The target is a DUF982 domain-containing protein from Mesorhizobium.

Target sequence: MNCDRDGSRHSSSERITPLRRCCLRSQGVAVMRDEQFDIPVTIESERIGRPLAVTRTVQAASLLVDKWPDEKRGPKYRAALKAMMDAMEQRRAVGSARRAFAAAAKEADVFVREGRH

Starting nanobody, numbered sequentially along the chain: QVQLVESGGGSVQAGGSLRLSCAASGSTSSIKMLGWFRQAPGKEREGVAALIRRTDFGYYANSVKGRFTVSLDNAKNTVYLQMNSLKPEDTALYYCAAAVTNNLRLGVVSAYDYWGQGTQVTVSA

Predicted structure:
Amino acid sequence: MNCDRDGSRHSSSERITPLRRCCLRSQGVAVMRDEQFDIPVTIESERIGRPLAVTRTVQAASLLVDKWPDEKRGPKYRAALKAMMDAMEQRRAVGSARRAFAAAAKEADVFVREGRH
Amino acid sequence: QVQLVESGGGSVQAGGSLRLSCAASGSTSSIKMLGWFRQAPGKEREGVAALIRRTDFGYYANSVKGRFTVSLDNAKNTVYLQMNSLKPEDTALYYCAAAVTNNLRLGVVSAYDYWGQGTQVTVSA
């Protein structure tokens, strides 16, 4: 059955609507969204001299979870992970979460810059 | 390839406590996220609490914050849900769930790959 309108009982949705579509089970605790940062946070985690511009909440959270050095997971790291999760649940402004991520990057000595050219 | 078995459900008076356990077996090294969900009669399954295995991060629904605590014993491959100050509206069938990817959709049912059969929690007024 298609789930295609106002959370209708139709199944088999071939396309994704924001919150209510094929996500019949997305009615858990909260809707998680990938949000774009107002400005990028550039980090450099390994010695190749290749900066990485972090521009989105899911990208930042994935780095914190999968790529962050264990020995660099201090208070700013924990605050940044919470802030990213809160922002993806629309409980925190994305800019606030971006700033928390930048602080975690500074704590871990991987921060390069905030901003575009 | 992952089996999840919940235990610890039961009946309790409002204000009481219960501790749920979920023992994981099989290909447990592939698990990245673990969560607790619940479904009351006539309602959709909803996320209660979850954790990301490689972190100390615990995620909680607003309705349970401050009352419930999710934790993981890696040595036993067992995730726990400590439920304190229980209310009648906490009455539900509680499910353990596991995901093999860090998709970070911690309270979302479709984010999880494996499910237990559930354990009943009943809270009397």

All structures and binding effects here are computed, and none has been measured.

Trial 1 makes the swaps L104F, V108L and V109D in CDR3. Predicted affinity is diminished versus the reference, meaning the best design so far, which here is the starting nanobody. L104 originally packs against target A61 and M85, V108 grazes target A30, and V109 has no steady contact. Phenylalanine may fit poorly at 104, but the variant has no reliable pose to check that against.

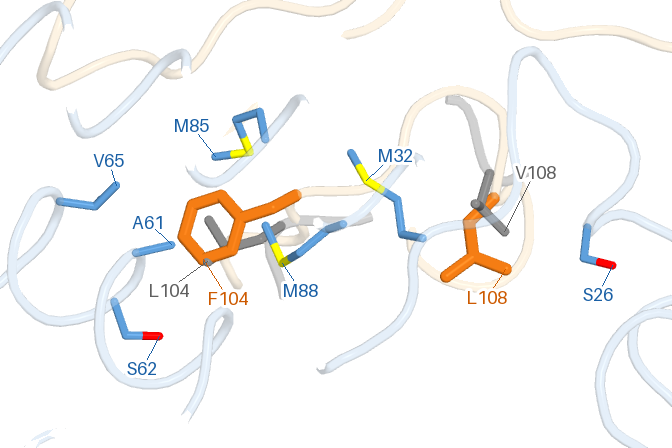
L104F and V108L overlaid on the reference pose near target A61, M85 and M32, with old side chains gray, new ones orange and target residues blue. Only one of the repeated predictions is pictured each time, with dashes for its possible hydrogen bonds; a bond that most other predictions lack is treated as absent in the text.

Trial 2 is R105M alone, also in CDR3. It is likely detrimental to binding. The arginine only brushes target M32, and the methionine variant cannot be placed with confidence, so the contacts leave this loss unexplained.

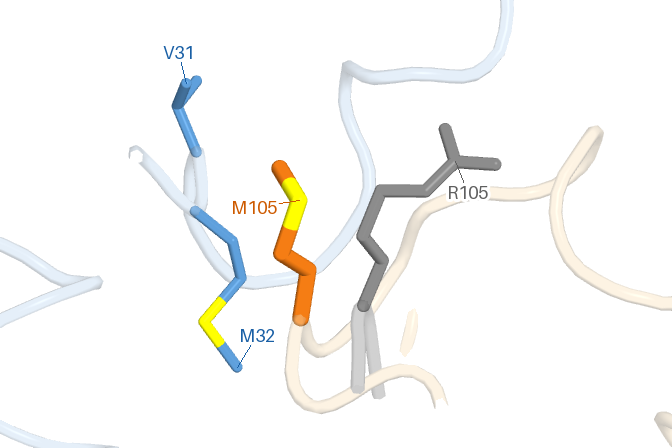
R105M overlaid on the reference pose beside target V31 and M32.

Trial 3 combines Y59M in CDR2 with L104W and V109W. When you put these into the binder, predicted affinity falls. Y59 had rested against target E89 and L104 against A61 and M85, while V109 had no regular partner. Losing the tyrosine ring or adding tryptophan's bulk could be responsible, though no dependable pose emerges.

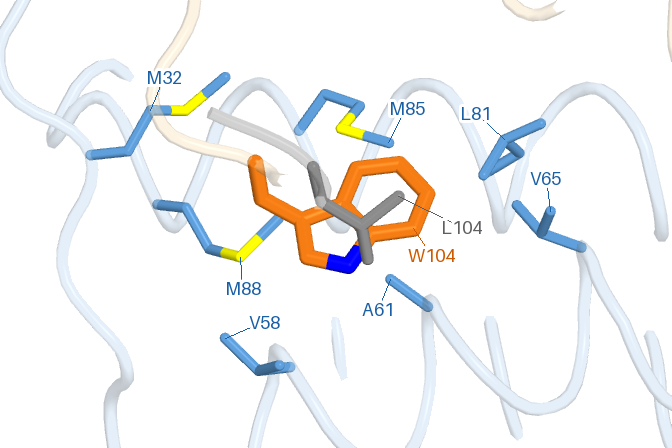
L104W overlaid on the reference pose among target A61, V65 and M85.

Trial 4, M33Q in CDR1, leaves computed affinity below the reference. Binder M33 makes no steady target contact, and the variant's placement is uncertain. Any effect may be indirect, perhaps through support of the neighboring loops.

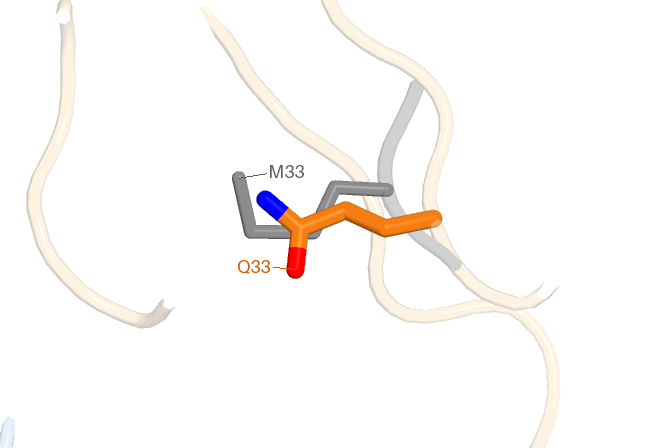
M33Q, with no target residue close enough to draw.

Trial 5 changes CDR2 with I52F, R54Q and Y59V. The set is likely unfavorable for binding. I52 had packed against target V65 and Y59 against E89, while R54 made a backbone hydrogen bond with target R73 despite their like charges. Glutamine should relieve that repulsion, but any benefit is hidden in a variant with no trustworthy pose.

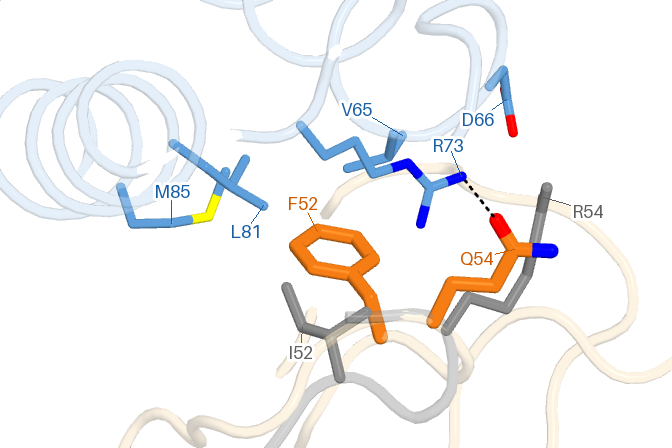
I52F and R54Q near target V65, D66 and R73.

Trial 6 pairs T55V and D56E in CDR2 with R105M. With these in the binder, predicted affinity rises sharply. The pose shifts, and position 55 leaves target L81 to pack against R73 and Y77. V55 and E56 both form backbone hydrogen bonds with target R78, where D56 had no steady contact. M105 now packs against target M32 and R33.

Elsewhere, binder R54 trades its bond with target R73 for a salt bridge to D70, though it also nears the positive R47, and binder Y59 moves from target E89 to M85. Since R105M was unfavorable alone, the gain appears to need one or both CDR2 swaps. All three carry forward as the new reference.

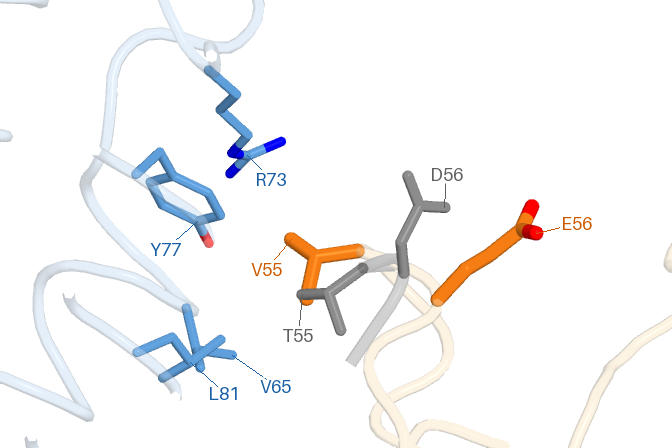
T55V and D56E beside target V65, R73, Y77 and L81.

Trial 7 tries F57W and Y59L in CDR2, plus S110Q in CDR3. Modelled affinity is greatly diminished. F57 sat on target L81 and K82, whereas in a shifted pose W57 spreads over A61, V65, L81, M85 and M88. Position 59 moves from target M85 to M32, and 110 still has no steady contact. Binder V55 picks up target L81, but both V55 and E56 lose their bonds to R78. Broader hydrophobic packing apparently fails to make up for the disruption.

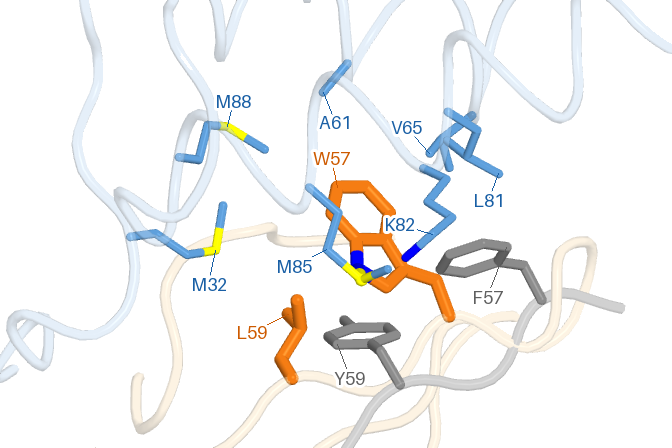
F57W and Y59L among target M32, V65, L81 and M85.

Trial 8 introduces F57T with the CDR3 swaps L104I and L106F. Together they are likely very detrimental to binding. Threonine removes the ring that lay on target L81 and K82, and isoleucine moves the branch point of the side chain facing A61 and M85. L106 had only skimmed target M32. With no credible pose, the cause stays open.

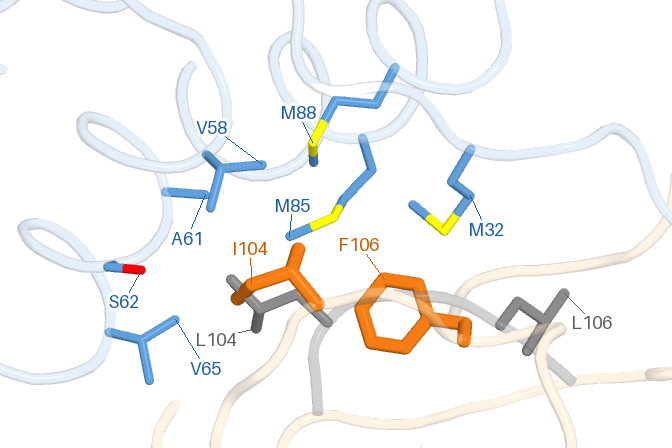
L104I and L106F overlaid on the reference pose near target M32, A61 and M85.

Trial 9 brings R54K, Y59W and, in CDR3, G107I. When you make these swaps, predicted affinity rises. In another pose shift, K54 forms a salt bridge with target D66 in place of D70, away from R47 but still near R73. W59 extends beyond target M85 to K82, D86, E89 and R91, and hydrogen-bonds to E89. I107 packs against target A30, M32 and E89, where glycine had no steady contact.

The added packing plausibly outweighs the losses, which include binder N102's hydrogen bond to target D66 and binder K65's salt bridge to target E89. No swap can be credited separately, and the trio becomes the reference.

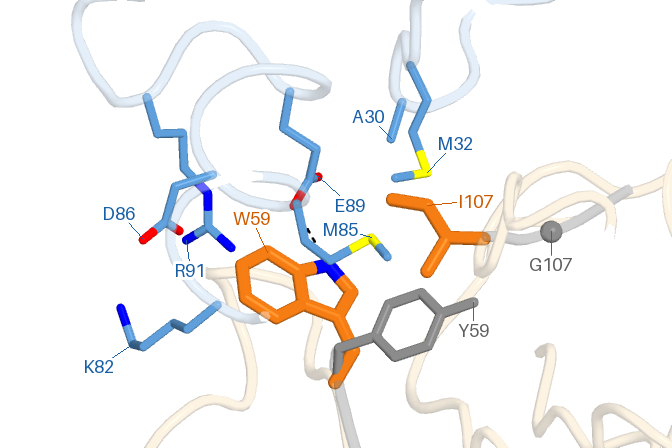
Y59W and G107I against target M32, M85, E89 and R91.

Trial 10 puts L104N, L106F and I107K into CDR3. Predicted affinity ends up far below the reference. L104 had packed against target A61 and S62, L106 against M85, and I107 against A30, M32 and E89. Polar or charged groups may suit this largely nonpolar surface poorly, although the variant's pose is too uncertain to tell.

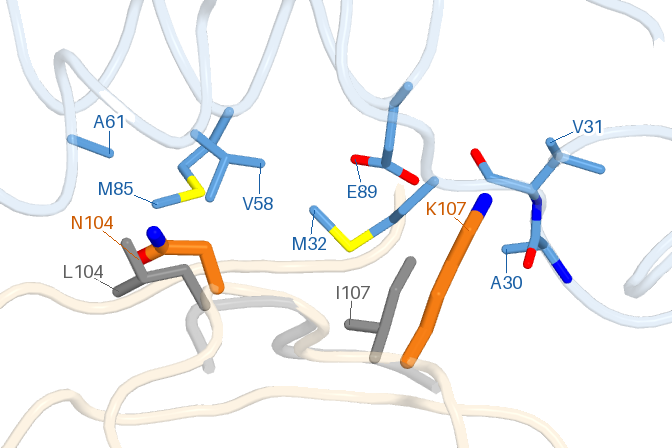
L104N and I107K overlaid on the reference pose near target M32, A61 and E89.

Trial 11 tests F57W by itself. It is likely harmful to binding. Tryptophan touches target L81 and K82 just as phenylalanine did, yet binder V55 and E56 lose their bonds to target R78, and W59 loses K82. Binder K54 gains a hydrogen bond to the backbone of target D66 but approaches R47. The R78 bonds also vanished in trial 7, suggesting that the larger ring displaces its CDR2 neighbors.

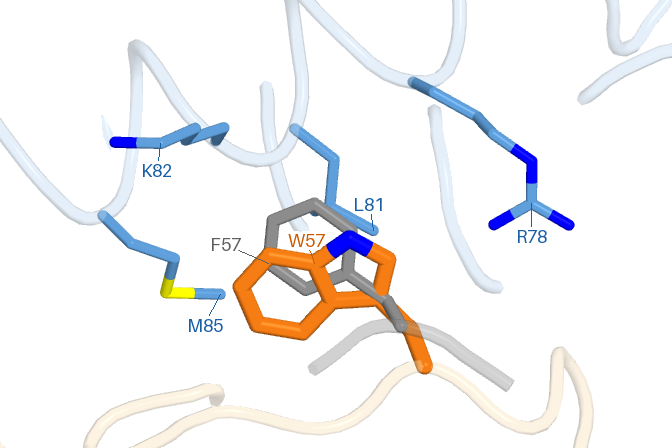
F57W beside target R78, L81, K82 and M85.

Trial 12 is W59Y, restoring the original residue. Put it in the binder and computed affinity rises. Tyrosine covers less surface, packing against target M85 and D86, but hydrogen-bonds with D86 and R91 as well as E89. Its hydroxyl can both donate and accept hydrogen bonds, which probably suits this charged patch better than tryptophan's donor-only NH. This is the new reference.

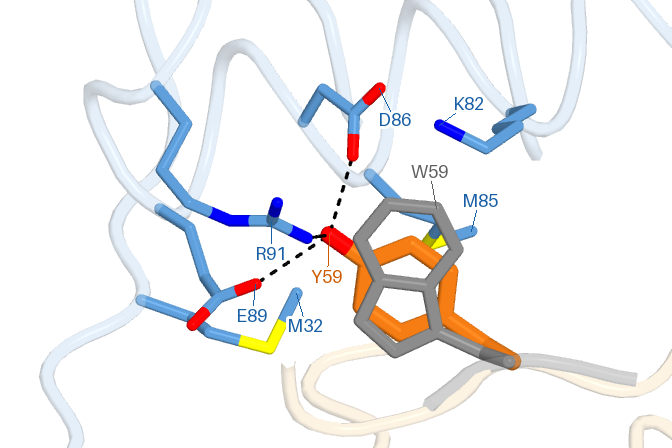
W59Y among target M85, D86, E89 and R91.

Trial 13 makes I52V, F57V and Y59I. Predicted affinity is severely diminished. These swaps shorten the side chain on target V65, remove the ring on L81 and K82, and delete the hydroxyl near D86, E89 and R91. No convincing pose is found, so their separate costs are unknown.

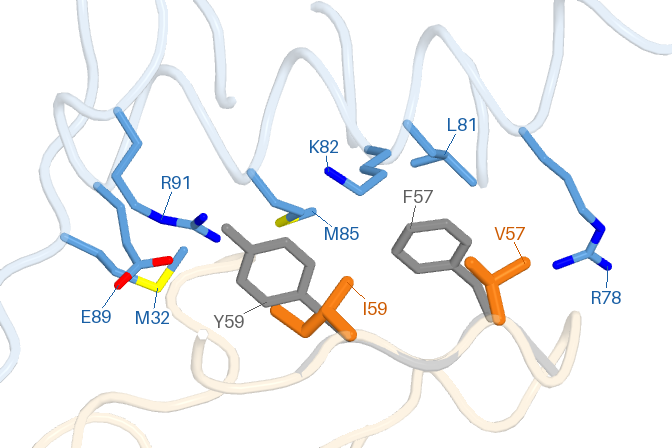
Y59I and F57V overlaid on the reference pose near target L81, M85 and E89.

Trial 14 combines F57L, Y59L and M105E. These are likely to weaken binding greatly. Leucines replace both CDR2 rings, with no side-chain hydrogen bonding possible at 59, and glutamate puts a charge where M105 packed against target M32, R33 and M88. It could in principle pair with R33, but there is no reliable model of the complex.

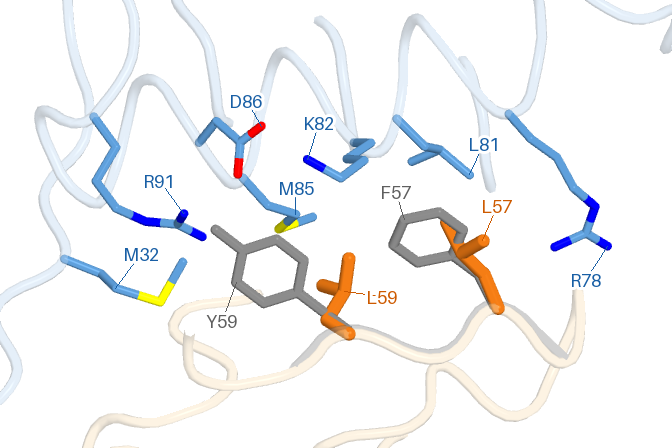
Y59L and F57L overlaid on the reference pose near target L81, M85 and D86.

Trial 15 uses K54W, Y59K and I107M. When you add them, predicted affinity falls steeply. Tryptophan cannot keep K54's salt bridge to target D66, and flexible chains replace the tyrosine on M85 and the isoleucine on A30, M32 and E89. Lysine at 59 might seem a match for target D86 and E89, but R91 is close too, and the pose remains unresolved.

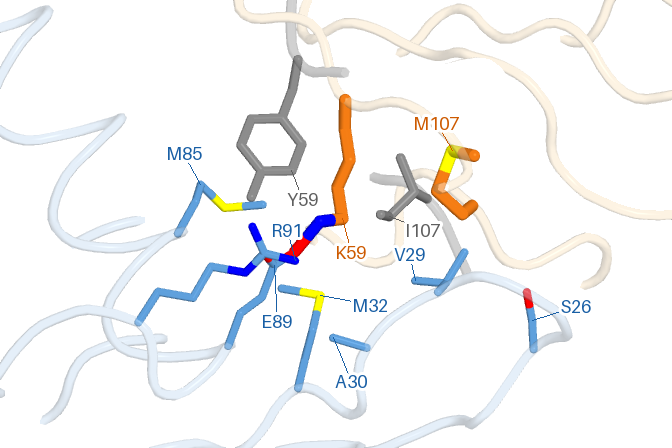
Y59K and I107M near target M32, M85, E89 and R91.

Trial 16 returns to CDR3 with L104M, M105F and I107Y. Modelled affinity improves over the reference. M104 keeps target A61 and M85 and exchanges S62 for V58 and V65. F105 retains target M32, R33 and M88 and adds V58, while Y107 keeps M32 and E89 but gives up A30. Binder Y59 also gains target K82. Fuller coverage of the hydrophobic surface is a reasonable explanation for the group's gain, and all three carry forward.

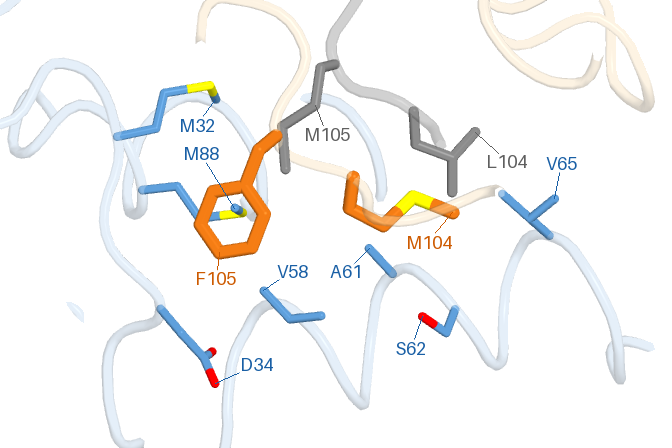
L104M and M105F among target M32, V58, A61, V65 and M88.

Trial 17 makes F57D, N102Y and Y107L. The combination is likely highly detrimental to binding. Aspartate replaces the ring on target L81 and K82, and leucine replaces the ring on M32 and E89. In CDR3, tyrosine adds bulk where N102 only grazed target S62, V65 and D66. A charge beside L81 may be costly even with K82 nearby, but no firm pose confirms that.

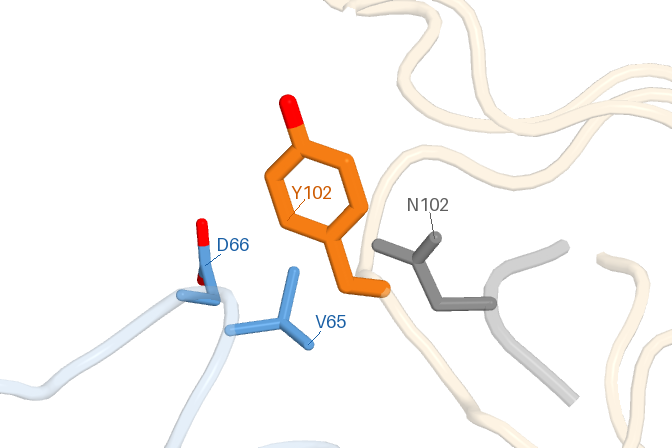
N102Y beside target V65 and D66.

The best design is the one from trial 16. It differs from the start by R54K, T55V, D56E, L104M, R105F and G107Y, is predicted to bind far better, and has a confidently modelled interface.

Final sequence: QVQLVESGGGSVQAGGSLRLSCAASGSTSSIKMLGWFRQAPGKEREGVAALIRKVEFGYYANSVKGRFTVSLDNAKNTVYLQMNSLKPEDTALYYCAAAVTNNMFLYVVSAYDYWGQGTQVTVSA

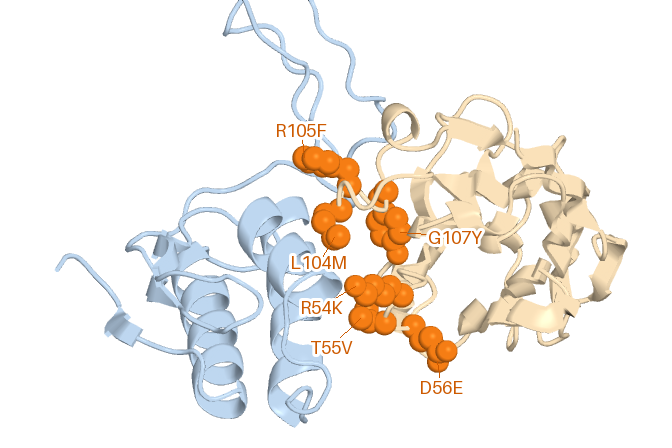
The final complex, with the target pale blue, the binder pale orange and side chains that differ from the start as orange spheres.

For this target, the predictions favor hydrophobic coverage of helical V58, A61, V65, L81, M85 and M88, and of loop residue M32, with polar partners around the edge. CDR3 supplies flexible methionine at 104, aromatic rings at 105 and 107, and aliphatic L106 and V108. In CDR2, I52 and V55 cover target V65, K54 pairs with D66, and V55 and E56 make backbone hydrogen bonds with R78. Binder framework residue N62 adds a hydrogen bond to target R91.

The clearest predicted preferences, each isolated by a single swap, are phenylalanine over tryptophan at binder 57, against target L81 and K82, and tyrosine over tryptophan at 59, where it packs on M85 and bonds to D86 and E89. The predictions argue against glutamine at binder 33 and against disturbing the R78 bonds. They also disfavor nonaromatic residues at 57 or 59, and rings or asparagine at 104, though that evidence comes only from combined swaps.